The target is a bacterial PD(D/E)XK endonuclease domain-containing protein: MAETKRKGDIGEAMIMADILRRGYKIAIPWGEDWSFDLIAYRKNVFERVQCKYIKSDGRALHIPCRSINNWSIRKYTKNDIDWLVAYDKTTNCCYYISSDILGSGMSSITLRFKKSKNNQYKNIRWAEDFKEF

The starting binder is a nanobody: EVQLVESGGGVVQPGGSLRLSCVASRIEIDDDLMAWYRQTPGNQRDWLATIRSDTKKKYADSVKGRFTVSRDNAKNTVYLQMNSLRPEDTALYYCRDELYDYWGQGTLVTVSS

Modelled complex:
Amino acid sequence: MAETKRKGDIGEAMIMADILRRGYKIAIPWGEDWSFDLIAYRKNVFERVQCKYIKSDGRALHIPCRSINNWSIRKYTKNDIDWLVAYDKTTNCCYYISSDILGSGMSSITLRFKKSKNNQYKNIRWAEDFKEF
Amino acid sequence: EVQLVESGGGVVQPGGSLRLSCVASRIEIDDDLMAWYRQTPGNQRDWLATIRSDTKKKYADSVKGRFTVSRDNAKNTVYLQMNSLRPEDTALYYCRDELYDYWGQGTLVTVSS
Repeated sequence: MAETKRKGDIGEAMIMADILRRGYKIAIPWGEDWSFDLIAYRKNVFERVQCKYIKSDGRALHIPCRSINNWSIRKYTKNDIDWLVAYDKTTNCCYYISSDILGSGMSSITLRFKKSKNNQYKNIRWAEDFKEF
Repeated sequence: EVQLVESGGGVVQPGGSLRLSCVASRIEIDDDLMAWYRQTPGNQRDWLATIRSDTKKKYADSVKGRFTVSRDNAKNTVYLQMNSLRPEDTALYYCRDELYDYWGQGTLVTVSS
């Protein structure tokens, strides 16, 4: 429990720092039962940000697009969040996934760092394309 | 290529015990909601047990008191200890990471004399 909470706190801190160093402002919601972790203020718009801490294998970043509330599982949608942001310990980078990509909900999303051995498949999402905010 | 790999299945007599393991690769399962299911031919997968933490576990009524789910996050592994096995426990047993919605390939358990 302590190790898991510490990883989550690290992820949030790294994402907050990344947003701040891009020149944007952060607000933290007060209380419980929010569907997101932070609010970013960008270009006069408040945006809901869900944070994830991940340790990738250096080949691909696998990001869960679900939350666990007690024993219930719910997919994030654009009704819940504006951005799903993953801090990856392995690359020490933050990856910004717009909720538009999530649509009505996805279970997970994979961002690739390197081509797979069978790289003829289409619709590959490259992690480098998700570094912008 | 995230993989969940189950092992520990085999043939056992009624009343016997088996311990199944599910090792995850390319993801860390630390806080993931991990579950065990089983499937017999021609049927849908039946939920058996879910673990959030060492102290937060749920079981289906059909296995409560006989099966125990546990995890060892340092080994990236989830276990299912199955005691007092019955012929109706014969099935293909699957591990699932509910957070990512990933499934293992299954390990076969056969309970017969």

The site combines helical residues T4 and K7, strand residues including H62, I63, P64, R66, I68 and I73, and loop residues including K55, D57, N70 and W71. Numbering runs sequentially along each chain, without an antibody scheme. Every structure and outcome here is a computed prediction, and no binding has been measured. Each design mutates the parent, meaning the best binder so far, and is compared with it.

## Design 1

Q: The binder changes K to W at position 58 (CDR2) and D to Y at position 101 (CDR3). K58 rests against target W71, while D101 forms a salt bridge with R66 and a hydrogen bond with S107. How well is it predicted to bind?

A: Probably far less well than before, so the parent stays. No reliable bound arrangement emerges. Losing the salt bridge or adding bulky rings could be responsible, but the mutations cannot be separated.

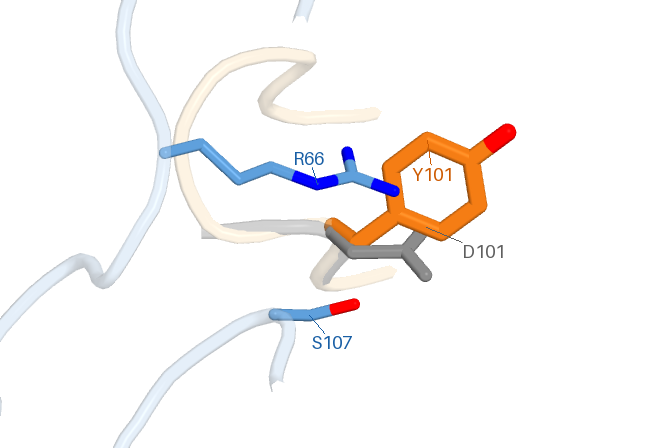
D to Y at position 101, overlaid on the parent's pose near R66 and S107, with the old side chain gray, the new one orange and target residues blue. In every panel, a dashed line is a polar contact in that particular model; the text follows the consensus of the predictions, so the two can differ.

## Design 2

Q: Binder D30 in CDR1 pairs with target K7, and K58 lies on W71. Are D to E at position 30 and K to P at position 58 tolerated without loss of predicted affinity?

A: No, predicted affinity drops. E30 keeps the salt bridge and P58 still meets W71, but binder L33 loses target I73. Proline may strain the backbone, though either mutation could contribute.

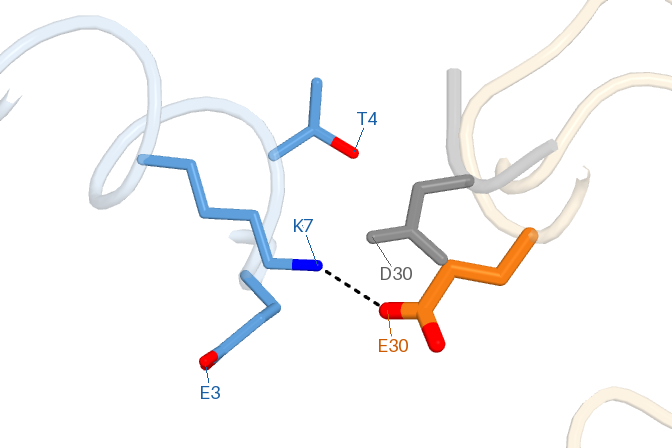
D to E at position 30, with target E3, T4 and K7.

## Design 3

Q: Does K to S at position 58 alone, shortening the binder side chain beside target W71, compromise modelled binding?

A: Yes, it does. S58 still touches W71, so mere contact seems insufficient. Lysine's long chain or positive charge may suit the electron-rich ring better.

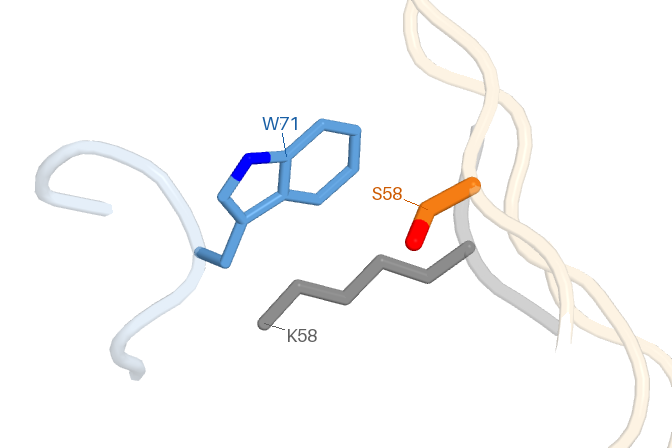
K to S at position 58, beside target W71.

## Design 4

Q: Binder R26 in CDR1 pairs with target D57, close to the like-charged R59. Y100 in CDR3 lies against H62, I63 and P64 and hydrogen-bonds to the H62 backbone. What is the predicted consequence of R to L at position 26 with Y to W at position 100?

A: Greatly reduced binding. L26 touches D57 without a salt bridge, and W100 reaches S108 but lacks the hydrogen bond. Binder L99 gains S67, while I27 loses H62 and E28 loses K55. This suggests a disturbed fit, attributable to either mutation or both.

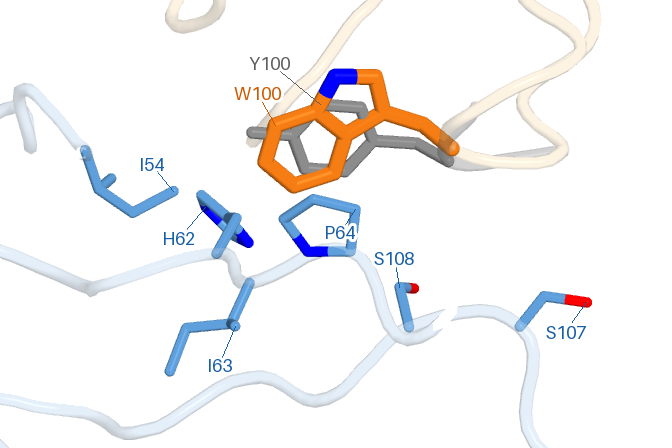
Y to W at position 100, with target H62, I63, P64 and S108.

## Design 5

Q: Binder E28 in CDR1 forms a salt bridge with target K55. R52 in CDR2 contacts N70 and W71 and hydrogen-bonds to the N70 backbone. After E to D at position 28 and R to K at position 52, how well should it bind?

A: Probably about as well as before, and the parent is kept. D28 only grazes K7, and K52 retains just W71. The lost polar contacts apparently contribute little here.

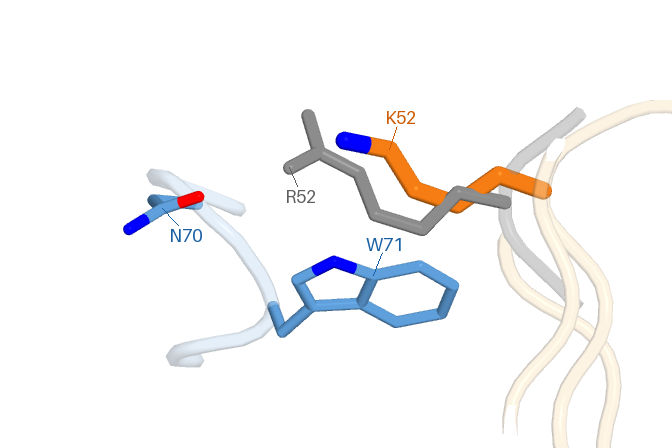
R to K at position 52, with target N70 and W71.

## Design 6

Q: Is R to K at both positions 26 and 52 tolerated without loss of predicted affinity? These binder arginines contact target D57 and R59, and N70 and W71, respectively.

A: Yes, predicted affinity is essentially unchanged, so the parent stays. K26 keeps the D57 salt bridge and clears R59, while K52 hydrogen-bonds to N70 and touches W71. Lysine seems able to do both jobs.

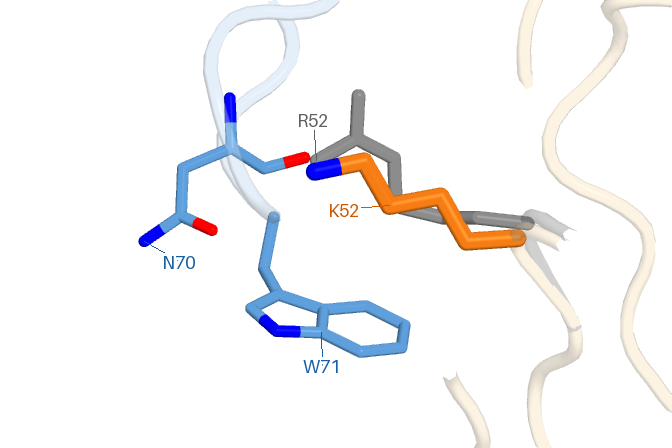
R to K at position 52, near target N70 and W71.

## Design 7

Q: Binder L33 in CDR1 sits against target I68, W71 and I73, and T50 in CDR2 adjoins W71. Do L to M at position 33 and T to S at position 50 compromise modelled binding?

A: No, they improve it, and this becomes the parent. The contact partners are unchanged and do not explain the gain. Flexible methionine and smaller serine may together fit this hydrophobic patch more comfortably.

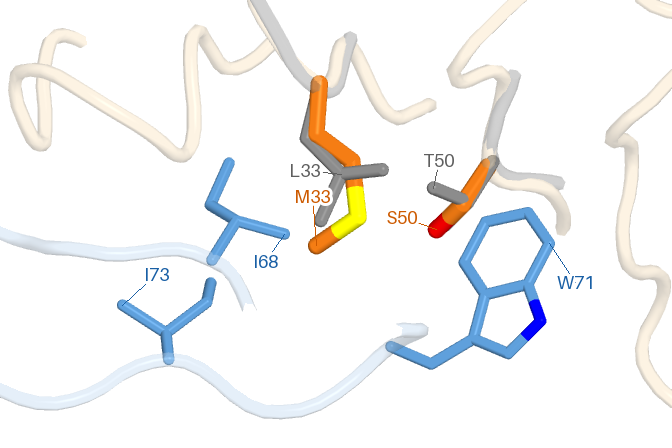
L to M at position 33 and T to S at position 50, with target I68, W71 and I73.

## Design 8

Q: Binder Y100 lies along target H62, I63 and P64, bonded to the H62 backbone. What is the predicted consequence of Y to D at position 100?

A: Greatly reduced binding. D100 touches only P64, and binder M33 loses I68. A short, charged side chain probably replaces neither the ring's packing nor the hydroxyl's reach.

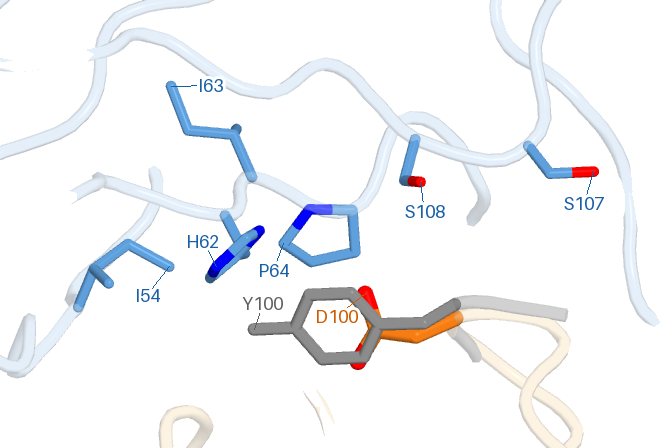
Y to D at position 100, with target H62, I63 and P64.

## Design 9

Q: Binder R52 hydrogen-bonds to target N70 and leans on W71. After R to K at position 52 alone, how well should it bind?

A: Probably about as well as before, and arginine stays. K52 keeps only W71, suggesting that the bonds to N70 are dispensable.

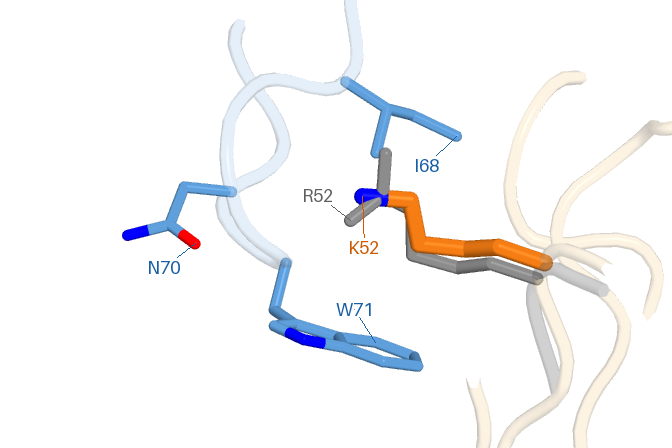
R to K at position 52, with target I68, N70 and W71.

## Design 10

Q: Binder D31 in CDR1 hydrogen-bonds to target T4, and L99 in CDR3 contacts P64, R66 and I68. Are D to Q at position 31 and L to T at position 99 tolerated without loss of predicted affinity?

A: Yes, predicted affinity even improves, and both pass into the new parent. Q31 still touches T4 but now bonds to the Y53 backbone. T99 keeps P64 and I68 and leaves R66. Glutamine's reach or threonine's compactness may help; their effects are not separated.

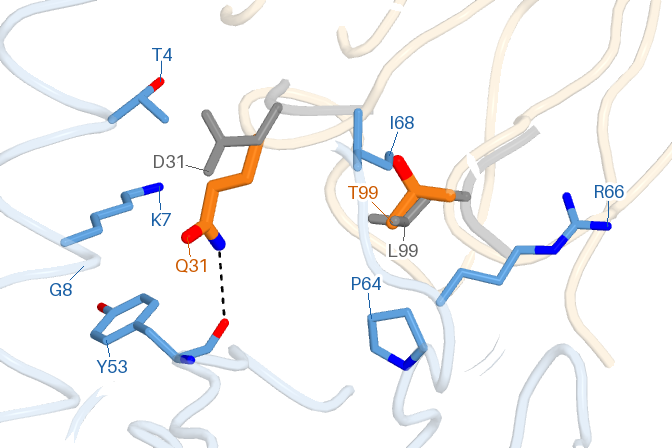
D to Q at position 31 and L to T at position 99, with target T4, Y53, P64, R66 and I68.

## Design 11

Q: In the binder's CDR3, Y100 covers target H62, I63 and P64, while Y102 only brushes H62, S108 and T110. Do Y to W at position 100 and Y to V at position 102 compromise modelled binding?

A: Yes, severely, and no dependable pose is found. Tryptophan at 100 again accompanies a large loss, suggesting that aromaticity alone is insufficient, although it is never tried by itself.

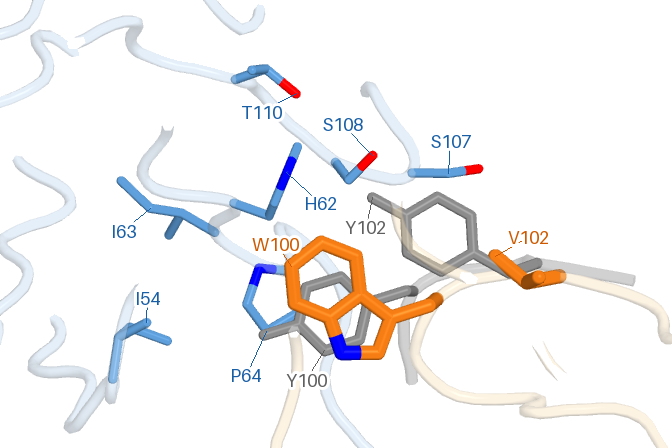
Y to W at position 100 and Y to V at position 102, with target H62, I63, P64, S108 and T110.

## Design 12

Q: Binder K57 in CDR2 makes only glancing contact with target W71. What is the predicted consequence of K to T at position 57?

A: Enhanced binding, making this the parent. T57 is just as peripheral, and binder R52 loses its bond to the N70 backbone, so contacts do not explain the gain. Threonine might favor the local strand conformation.

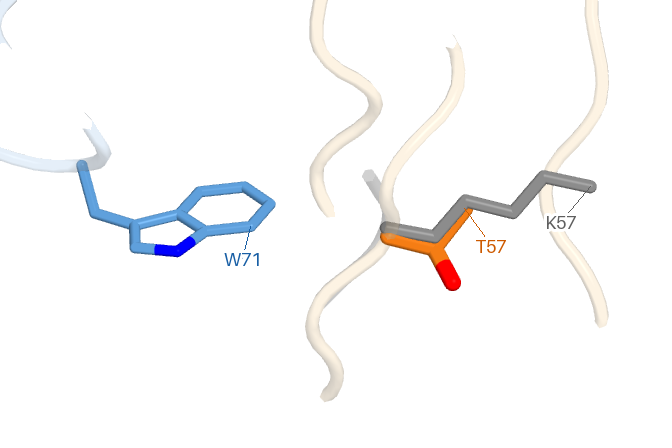
K to T at position 57, near target W71.

## Design 13

Q: Binder D30 pairs with target K7 and bonds to T4 through its backbone, while Y100 lies on H62, I63 and P64. After D to S at position 30 and Y to S at position 100, how well should it bind?

A: Probably far less well than before. S30 exchanges the salt bridge for a hydrogen bond, and S100 makes only a backbone bond to S108. Binder Y102 gains a bond to H62, while E28 loses its K55 salt bridge. Given design 8, the missing ring is a likely contributor.

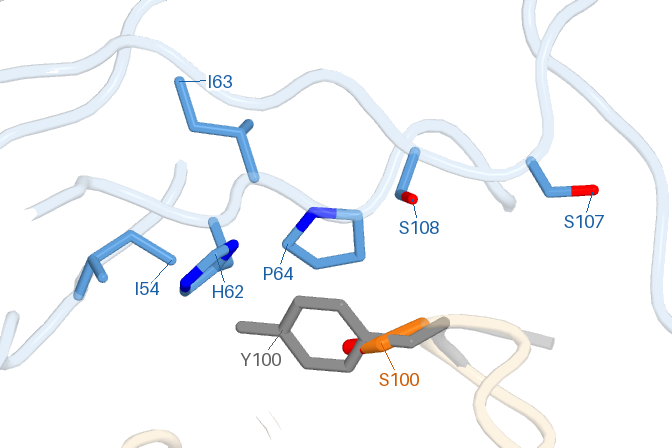
Y to S at position 100, with target H62, I63, P64 and S108.

## Design 14

Q: Is D to H at position 30 alone, replacing the binder's acidic partner for target K7, tolerated without loss of predicted affinity?

A: No, predicted affinity falls. H30 bonds to T4 and touches K7, but the salt bridge disappears, as do those from binder E28 to K7 and K55. Added packing apparently cannot replace this charge network.

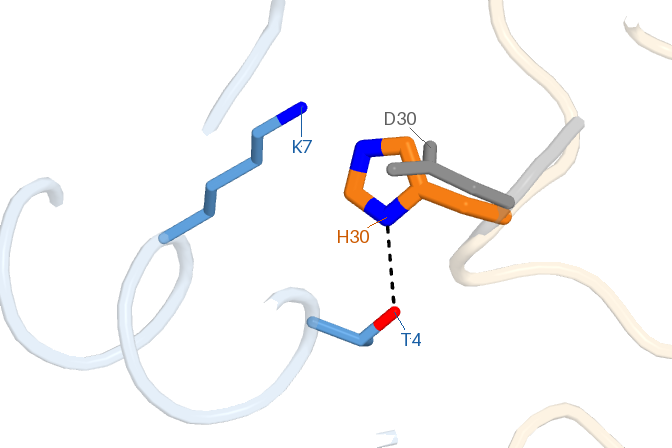
D to H at position 30, with target T4 and K7.

## Design 15

Q: Binder K56 in CDR2 rests on target W71, and R96 in CDR3 sits near the like-charged R66. Do K to S at position 56 and R to N at position 96 compromise modelled binding?

A: No, the design roughly matches the parent, which stays. S56 hardly reaches W71, and N96 has no consistent partner. Lost packing and relieved repulsion may cancel, or both may be minor.

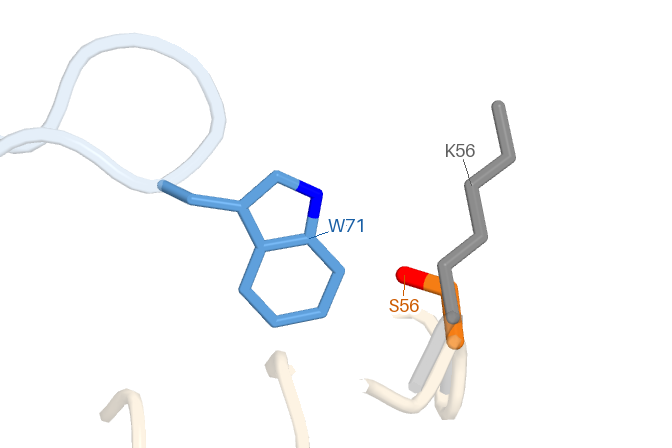
K to S at position 56, near target W71.

## Design 16

Q: Binder D30 contacts target T4 and K7, and S50 adjoins W71. What is the predicted consequence of D to Q at position 30 with S to I at position 50?

A: Reduced binding. Q30 hydrogen-bonds to T4 and K7 without a salt bridge, and I50 still meets W71. Lost charge, crowding beside the ring, or both could be responsible.

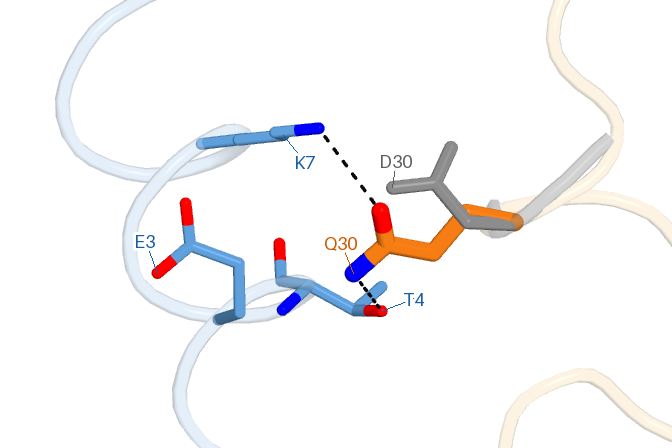
D to Q at position 30, with target E3, T4 and K7.

## Design 17

Q: Binder K58 lies on target W71, and Y102 skims H62, S108 and T110. After K to Q at position 58 and Y to D at position 102, how well should it bind?

A: Probably less well than before. Q58 still touches W71, while D102 makes no lasting contact. The result fits a preference for lysine at 58, though the lost tyrosine may also matter.

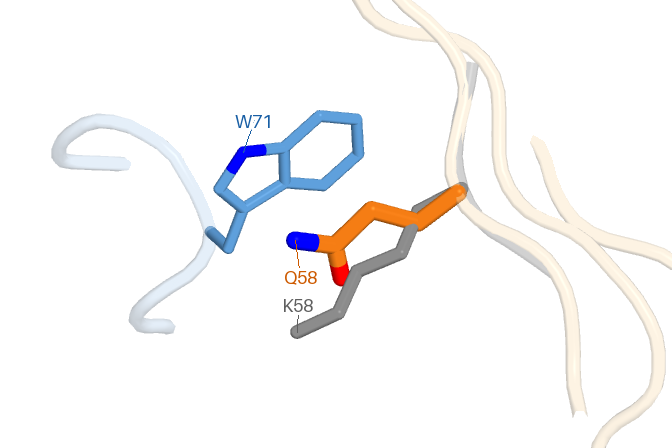
K to Q at position 58, beside target W71.

## The resulting binder

Design 12 is the best overall, carrying Q31, M33, S50, T57 and T99. Its interface is confidently modelled, and it is predicted to bind far better than the start.

Its sequence is: EVQLVESGGGVVQPGGSLRLSCVASRIEIDQDMMAWYRQTPGNQRDWLASIRSDTKTKYADSVKGRFTVSRDNAKNTVYLQMNSLRPEDTALYYCRDETYDYWGQGTLVTVSS

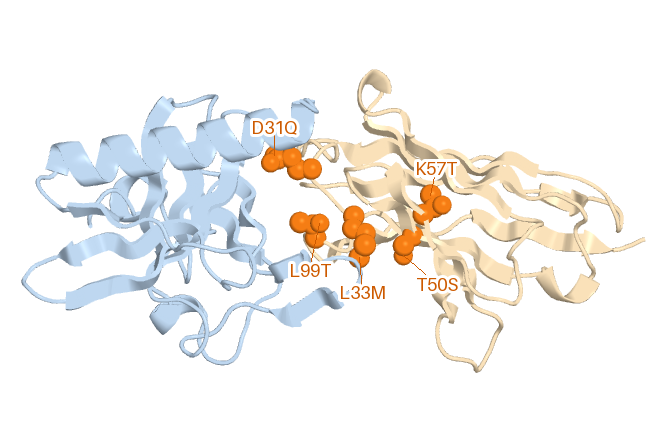
The whole final complex, with the target pale blue, the binder pale orange and side chains that differ from the start as orange spheres.

## What this target wants

The predictions most strongly favor tyrosine at binder position 100, lying along target H62 to P64 and bonding to the H62 backbone. Every design replacing it fares far worse. They also favor D30 opposite target K7. Keeping D101 opposite R66 looks prudent, although its only replacement comes with another mutation.

Around target I68, W71 and I73, the predictions favor flexible, hydrophobic M33 paired with small S50, and lysine at 58. Threonine at 57 helps for unclear reasons. Q31, reaching the target's Y53 backbone, and compact T99, against P64 and I68, are favored as a pair.

Binder positions 26 and 52 accept lysine, and 28, 56 and 96 appear tolerant in the combinations tried. The predictions argue against replacing Y100, even with another aromatic residue, removing the negative charge at 30, or giving up the lysine at 58.